Designing a minibinder against a BrnT family toxin

The target is a bacterial BrnT family toxin.

Target sequence: MELEWDADKAARNMEKHGVSFEDAGLVFYDAGRIEAYDGREDYGEDRWATIGLAYSAVLYVVYTVRHEDAIRLLSARKANADERKQYREANS

Starting binder: MSEEELRRAAEAAFEAVRELFRTAEPGTVVELRVDSITIRLEKKPDGEVEVTFRDEEGRNRGQPLQIKDEKSLSRIRSLLRAFAILIRIQREQ

A model of the two together, with the target as the first chain:
Amino acid sequence: MELEWDADKAARNMEKHGVSFEDAGLVFYDAGRIEAYDGREDYGEDRWATIGLAYSAVLYVVYTVRHEDAIRLLSARKANADERKQYREANS
Amino acid sequence: MSEEELRRAAEAAFEAVRELFRTAEPGTVVELRVDSITIRLEKKPDGEVEVTFRDEEGRNRGQPLQIKDEKSLSRIRSLLRAFAILIRIQREQ
């Protein structure tokens, strides 16, 4: 499976943000998604972010690249106003 | 592009970023294409390399990244690999 995640982290993310990692994974199939820099320092781990559509919501999804070409989800939340604007402008 | 071709293209893009960062003169621009994504690399006057991503219509597909040291150079490799994975995932849908 090219998309993967830790079950405990997914549960904490649902509790904190109300977003399932199953739904978060849908953003990677959005042709209009954009790559965004996470901005957080995470020593020893390369974190990347994408902004994309899952159903009717624009999400901000943080991921890393695992060996053997897998994408590992780390967190997901609804995009804020600035992030939704970036998404709209990239797709105008 | 096949999975193998995408993987090789991502590695070639990384090698280009590394070469621009370490050796290229300011103002040098390289454009690489990975399937439908154009990756533009520019050596800036301050010695950093700016990396931008655009689709076939010229639309921005990612925030600009700055390669300014060995840490950021090392980190960009994983993002370029992510592009190869994600292009493959989108095509297999």
């Amino acid at each position: 499976m090219e998309l993967e995640w830790d079950a405990d982290k997914a549960a904490r993310n649902m509790e904190k943000h109300g977003v399932s990692f199953e739904d978060a994974g849908l953003v990677f199939y959005d042709a209009g998604r954009i790559e965004a820099y996470d901005g957080r320092e995470d020593y020893g781990e390369d974190r990347w972010a994408t902004i994309g559509l899952a159903y009717s919501a624009v999400l901000y999804v943080v991921y890393t690249v695992r060996h053997e070409d897998a994408i590992r989800l780390l967190s997901a939340r609804k995009a804020n106003a600035d992030e939704r604007k970036q998404y709209r402008e990239a797709n105008s | 592009m096949s999975e193998e071709e995408l993987r090789r293209a991502a590695e070639a893009a990384f090698e280009a970023v590394r070469e621009l960062f370490r050796t290229a003169e300011p103002g040098t621009v390289v454009e690489l294409r990975v399937d439908s994504i154009t990756i533009r690399l520019e050596k800036k006057p301050d010695g950093e390399v700016e990396v931008t991503f655009r689709d076939e219509e010229g639309r921005n597909r990612g925030q600009p990244l700055q390669i300014k040291d060995e840490k950021s150079l090392s980190r960009i490799r994983s993002l370029l690999r992510a592009f190869a994975i994600l292009i493959r995932i989108q095509r297999e849908q």

Binding was never measured, and every structure and outcome here is a computed prediction.

Round 1. S74N+L86K changed the binder's second helix, where S74 grazed target D46 and L86 lay against target F28 and I71. The pair ranked far worse than the starting design, and the binder could not be placed reliably. Putting a charge against that hydrophobic patch was the likelier problem, though neither replacement was tried alone.

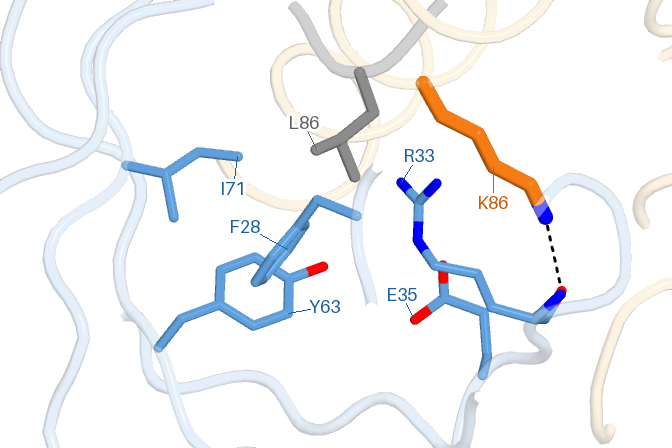
L86K near target F28, Y63 and I71, with the old side chain gray, the new one orange and target residues blue. Dashes in these pictures mark polar contacts in a single prediction; the text follows the consensus of the predictions, so the two can differ.

Round 2. R81I+I89Y altered the same helix. R81 touched target V65, hydrogen-bonded to the R66 backbone and formed a salt bridge with D69, while I89 contacted target E2, L3 and Y29. The combination was predicted to be very harmful and left the binding mode uncertain. Lost polar contacts or an oversized ring could each have been responsible.

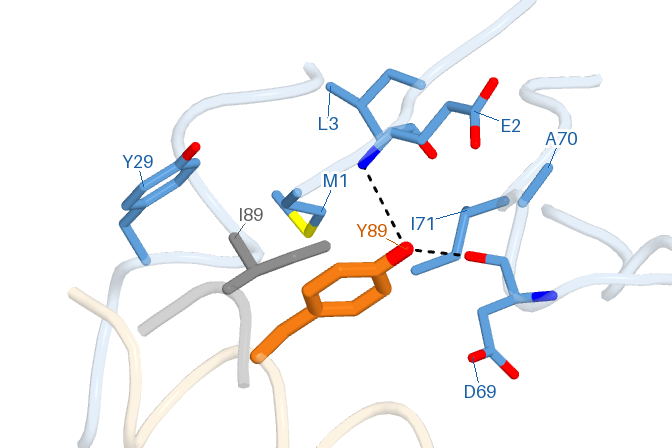
I89Y near target E2, L3 and Y29.

Round 3. R7K+R81N replaced the arginines that paired with target D69, one in each binder helix. This ranked worse. K7 preserved its salt bridge, but N81 made no lasting contact, and binder L65 and A82 slipped off target W48 and Y63. A short, polar asparagine probably covered target V65 poorly.

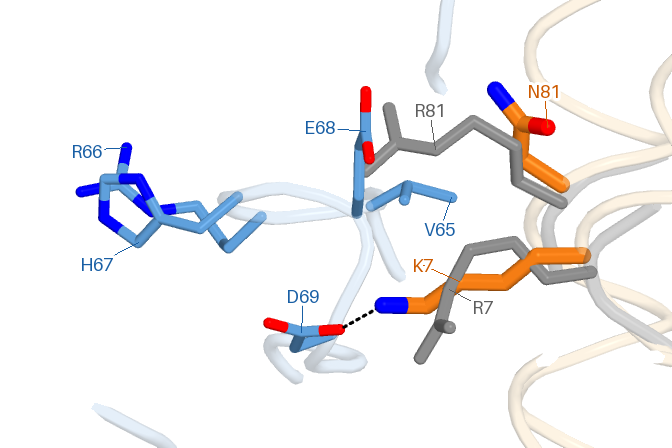
R81N and R7K, with target V65, R66 and D69.

Round 4. S78F put a ring in place of a second-helix serine that hydrogen-bonded to target W48. It was predicted to be harmful, with no dependable placement of the binder. Phenylalanine cannot make that bond and may have been too large for the space.

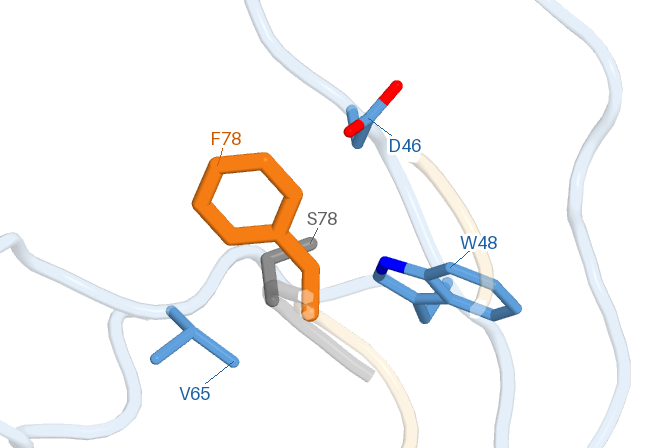
S78F beside target D46, W48 and V65.

Round 5. R61L+R81K combined a loop replacement with another at the arginine facing target V65 and D69. Binder R61 hydrogen-bonded to target N91 and the backbone of A31, G32, R33 and A90, and its own backbone paired with target E35. The design ranked far worse, its docking unresolved. Leucine cannot supply those side-chain bonds, making R61L the stronger suspect.

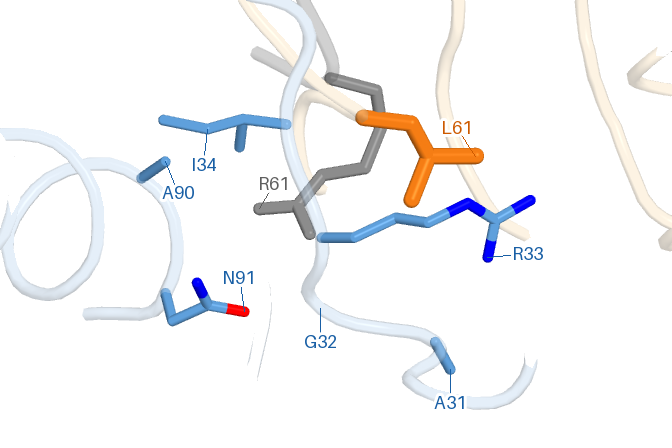
R61L near target A31, G32, R33, A90 and N91.

Round 6. L79Y+L86K replaced second-helix leucines resting on target W48 and on F28 and I71, respectively. The prediction was strongly unfavorable and gave no trustworthy complex. Sharing L86K with round 1 added to the suspicion of lysine there, without clearing the tyrosine.

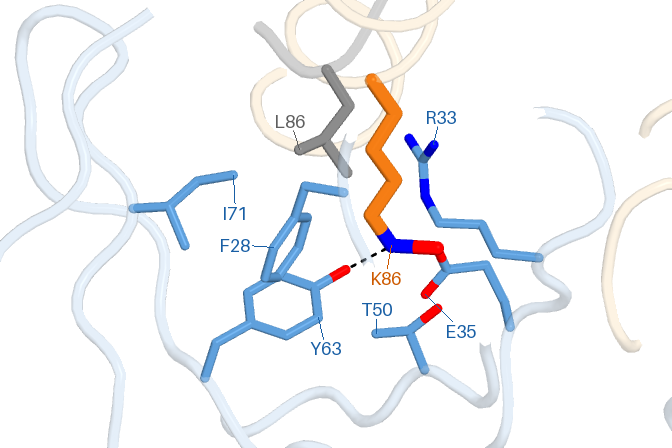
L86K near target F28, E35 and I71.

Round 7. R75Y changed a second-helix arginine that lay against target Y37, D46 and W48, with a hydrogen bond to Y37 and a salt bridge to D46. Alone, it ranked far worse, and no clear binding mode emerged. Tyrosine presumably could not replace the charge pairing.

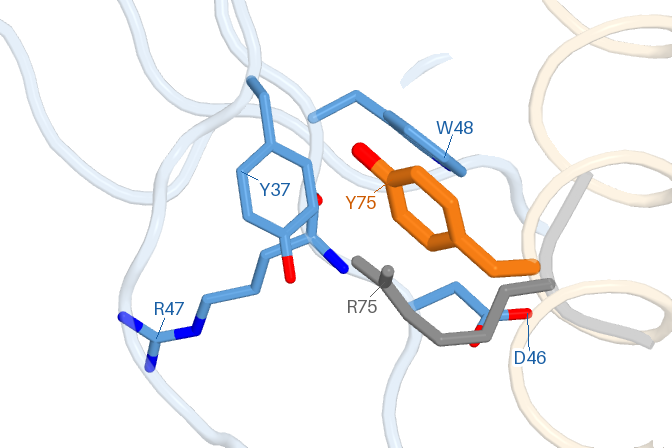
R75Y laid onto the earlier design's pose, with target Y37, D46 and W48.

Round 8. I85A trimmed a second-helix side chain nestled against target D69, A70 and I71. This was predicted to be very harmful, leaving the binder's position in doubt. A methyl group was probably too small to fill the site.

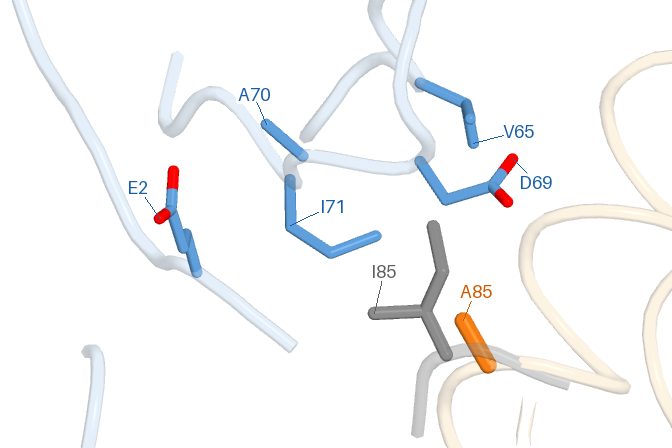
I85A near target D69, A70 and I71.

Round 9. R75L put an aliphatic residue at the binder position facing target Y37, D46 and W48. It ranked far worse and yielded no reliable complex. Together with round 7, this suggested that hydrophobic contact could not substitute for arginine's polar tip.

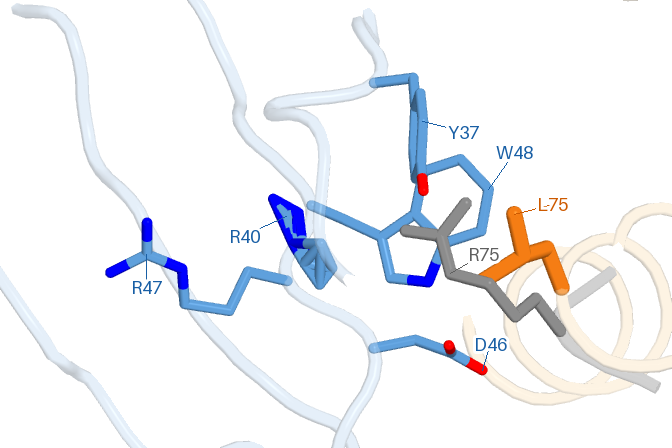
R75L near target Y37, D46 and W48.

Round 10. G62L added a side chain to a binder loop glycine that only brushed target I34 and E35. The design ranked far better and became the best design so far. L62 settled against target E35, while binder F83 left E35, R61 lost its bond to target A31, and I89 left target L3. Leucine may have both covered the edge of the target's strand and stiffened the loop.

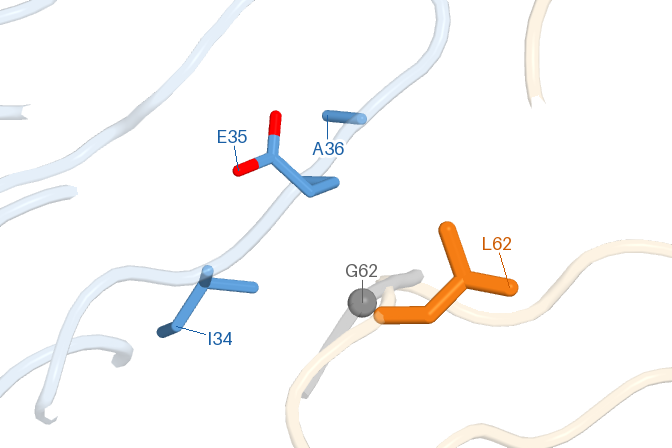
G62L beside target I34, E35 and A36.

Round 11. L79K+L86Y revisited the binder leucines on target W48 and on F28 and I71. The pair ranked far worse than the best design so far, with no convincing docking. Lysine's charge or tyrosine's bulk could have disrupted these hydrophobic contacts.

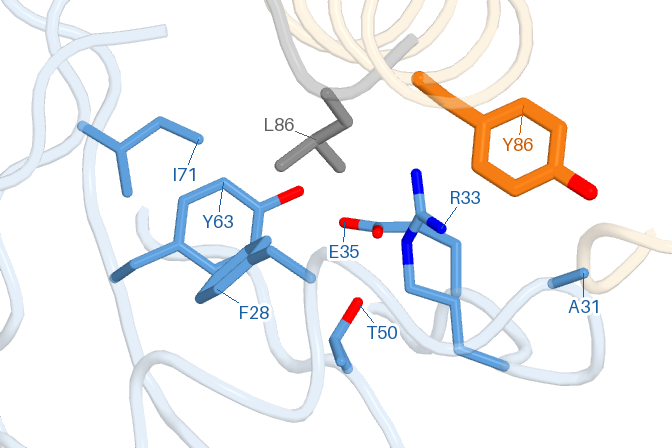
L86Y near target F28, Y63 and I71.

Round 12. A24G+F83M changed a loop residue and a second-helix residue, neither then in sustained contact with the target. The pair was predicted to be helpful and was carried forward. Neither new residue engaged the target, so the contacts did not explain the gain.

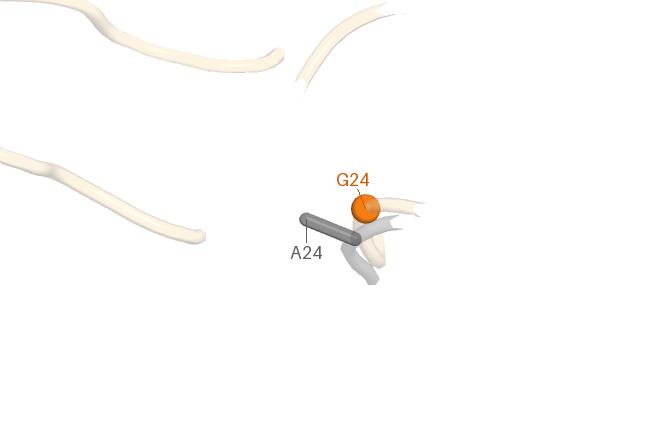
A24G, with no target residue close enough to be drawn.

Round 13. L62F+R75K replaced the loop leucine on target E35 and the arginine bonded to target Y37 and D46. It ranked far worse. F62 spread onto target A36 and W48, while K75 stayed in place but made neither the hydrogen bond nor the salt bridge. Binder Q63 and A82 also lost contact with target Q86 and Y63. Arginine's geometry seemed to matter beyond its charge, although F62 may have shared the blame.

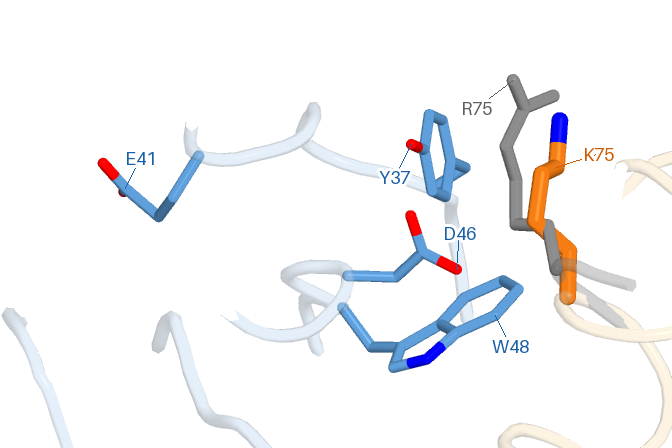
R75K near target Y37, D46 and W48.

Round 14. R81I+E92Q changed binder R81, by now touching only target V65, and E92, which had started near the like-charged target E2 but held no persistent contact. The pair ranked better and became the best design so far. I81 contacted target V65 and E68, Q92 hydrogen-bonded to target E2, and binder R77 gained a salt bridge with E68. Hydrophobic cover and removal of an acid were both plausible benefits. This also pointed toward I89Y as the trouble in round 2, albeit in a different background.

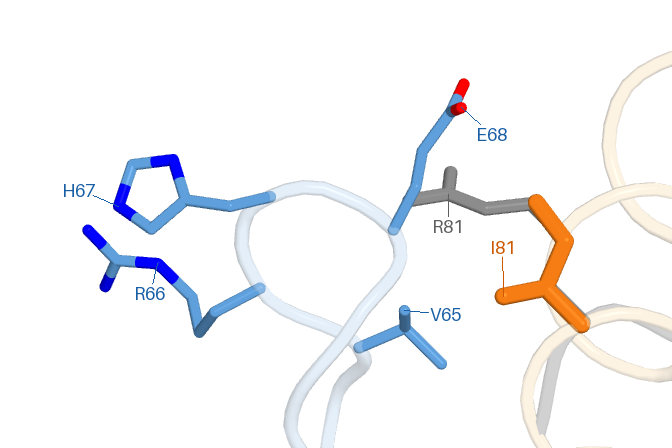
R81I near target V65 and E68.

Round 15. L79D+Q93M altered the leucine on target W48 and the binder's last residue, which rested on target Y29. This was predicted to be very harmful, and the complex became uncertain. Aspartate likely suited neither the tryptophan ring nor nearby target acids, though Q93M was not tested separately.

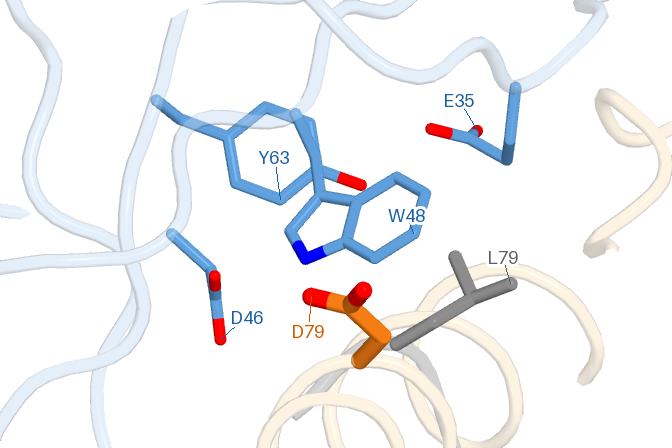
L79D laid onto the earlier design's pose, with target E35, D46 and W48.

Round 16. Q63E+K71R changed loop residue Q63, which paired backbones with target E35, touched A36 and hydrogen-bonded to Q86, and second-helix K71, which formed a salt bridge with target E41. The design ranked far worse and could not be docked with confidence. Since arginine retains the charge, a new acid against the target's strand seemed the likelier cause.

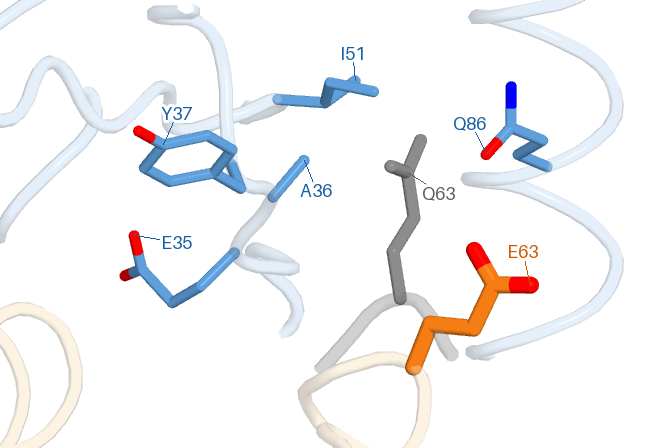
Q63E near target E35, A36 and Q86.

Round 17. Q63F put an aromatic ring at that loop position beside target A36 and Q86. It was predicted to be harmless, ranking about the same, and was not kept. F63 retained the backbone pairing with target E35 and lay against I34, A36, I51 and Q86. The added packing apparently offset the lost side-chain hydrogen bond.

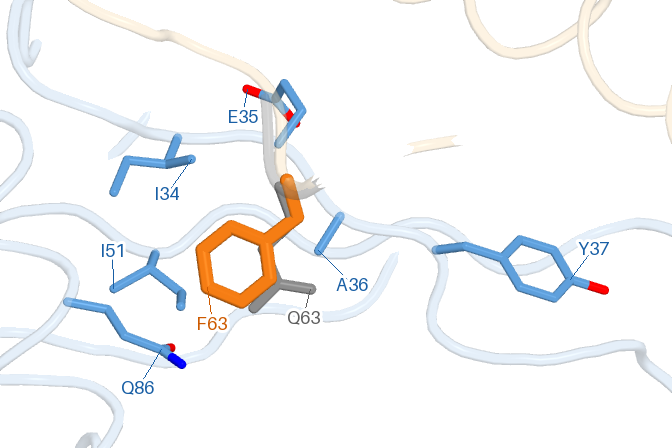
Q63F among target I34, A36, I51 and Q86.

Round 18. I89P replaced a residue late in the second helix that contacted target E2 and Y29. It ranked far worse. P89 merely skimmed target A31, and binder R88 and R77 lost their salt bridges to target E2 and E68. Proline probably distorted the helix while giving up isoleucine's packing.

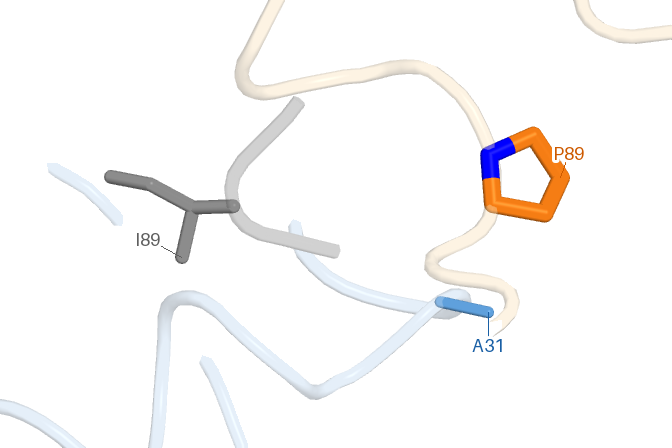
I89P near target A31, with the old binder laid onto the new pose.

Round 19. S78I+L79I changed the binder serine hydrogen-bonded to target W48 and the leucine lying against it. The pair was predicted to be very harmful. The binder shifted: I78 met target Y37 and W48, I79 lost contact, and binder L65 left W48 while R61 lost its bond to target R33. As in round 4, a larger nonpolar residue at 78 may have fitted badly, but L79I could also have contributed.

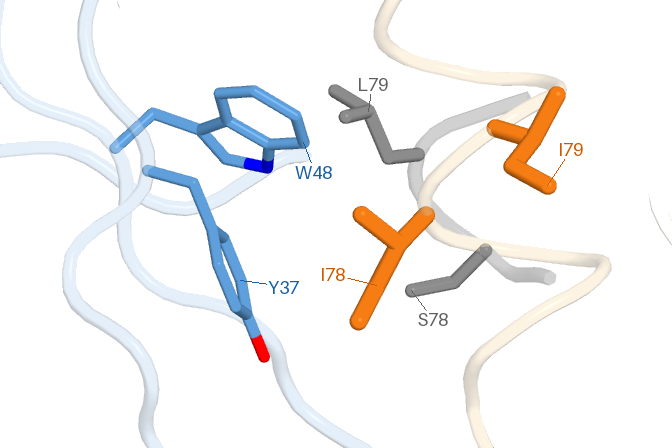
S78I and L79I near target Y37 and W48, with the old binder laid onto the new pose.

The best design overall came from round 14 and carried A24G+G62L+R81I+F83M+E92Q. It ranked far better than the start, with a confidently predicted interface.

Final binder: MSEEELRRAAEAAFEAVRELFRTGEPGTVVELRVDSITIRLEKKPDGEVEVTFRDEEGRNRLQPLQIKDEKSLSRIRSLLIAMAILIRIQRQQ

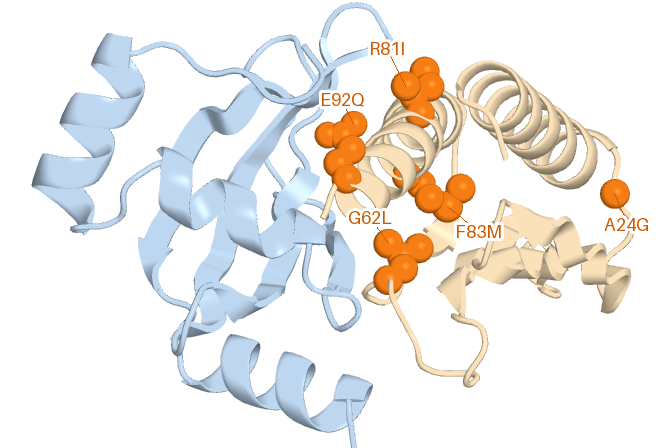
The final complex, with the target pale blue, the binder pale orange and side chains that differ from the start as orange spheres.

Against this target, the predictions favor a loop and a helix working together. In the binder's loop, they favor R61 for hydrogen bonds to the target's backbone and N91, leucine at 62 against target E35, and glutamine or phenylalanine at 63, whose backbone pairs with E35.

In the binder's helix, they favor arginine at 75 for target Y37 and D46, and a small, hydrogen-bonding serine at 78 with leucine at 79 for target W48. Aliphatic residues should follow: I81 on target V65, I85 and L86 around target I71 and F28, and I89 on target Y29. At the edges, binder K71, R77 and R88 pair with target E41, E68 and E2, and neutral Q92 also bonds to E2.

The clearest things to avoid, from single replacements, are losing R75, putting a large ring at 78, shrinking I85 and placing proline at 89. Paired replacements argue less directly against losing R61, an acid at 63, asparagine at 81, and charged or aromatic residues at 79 and 86.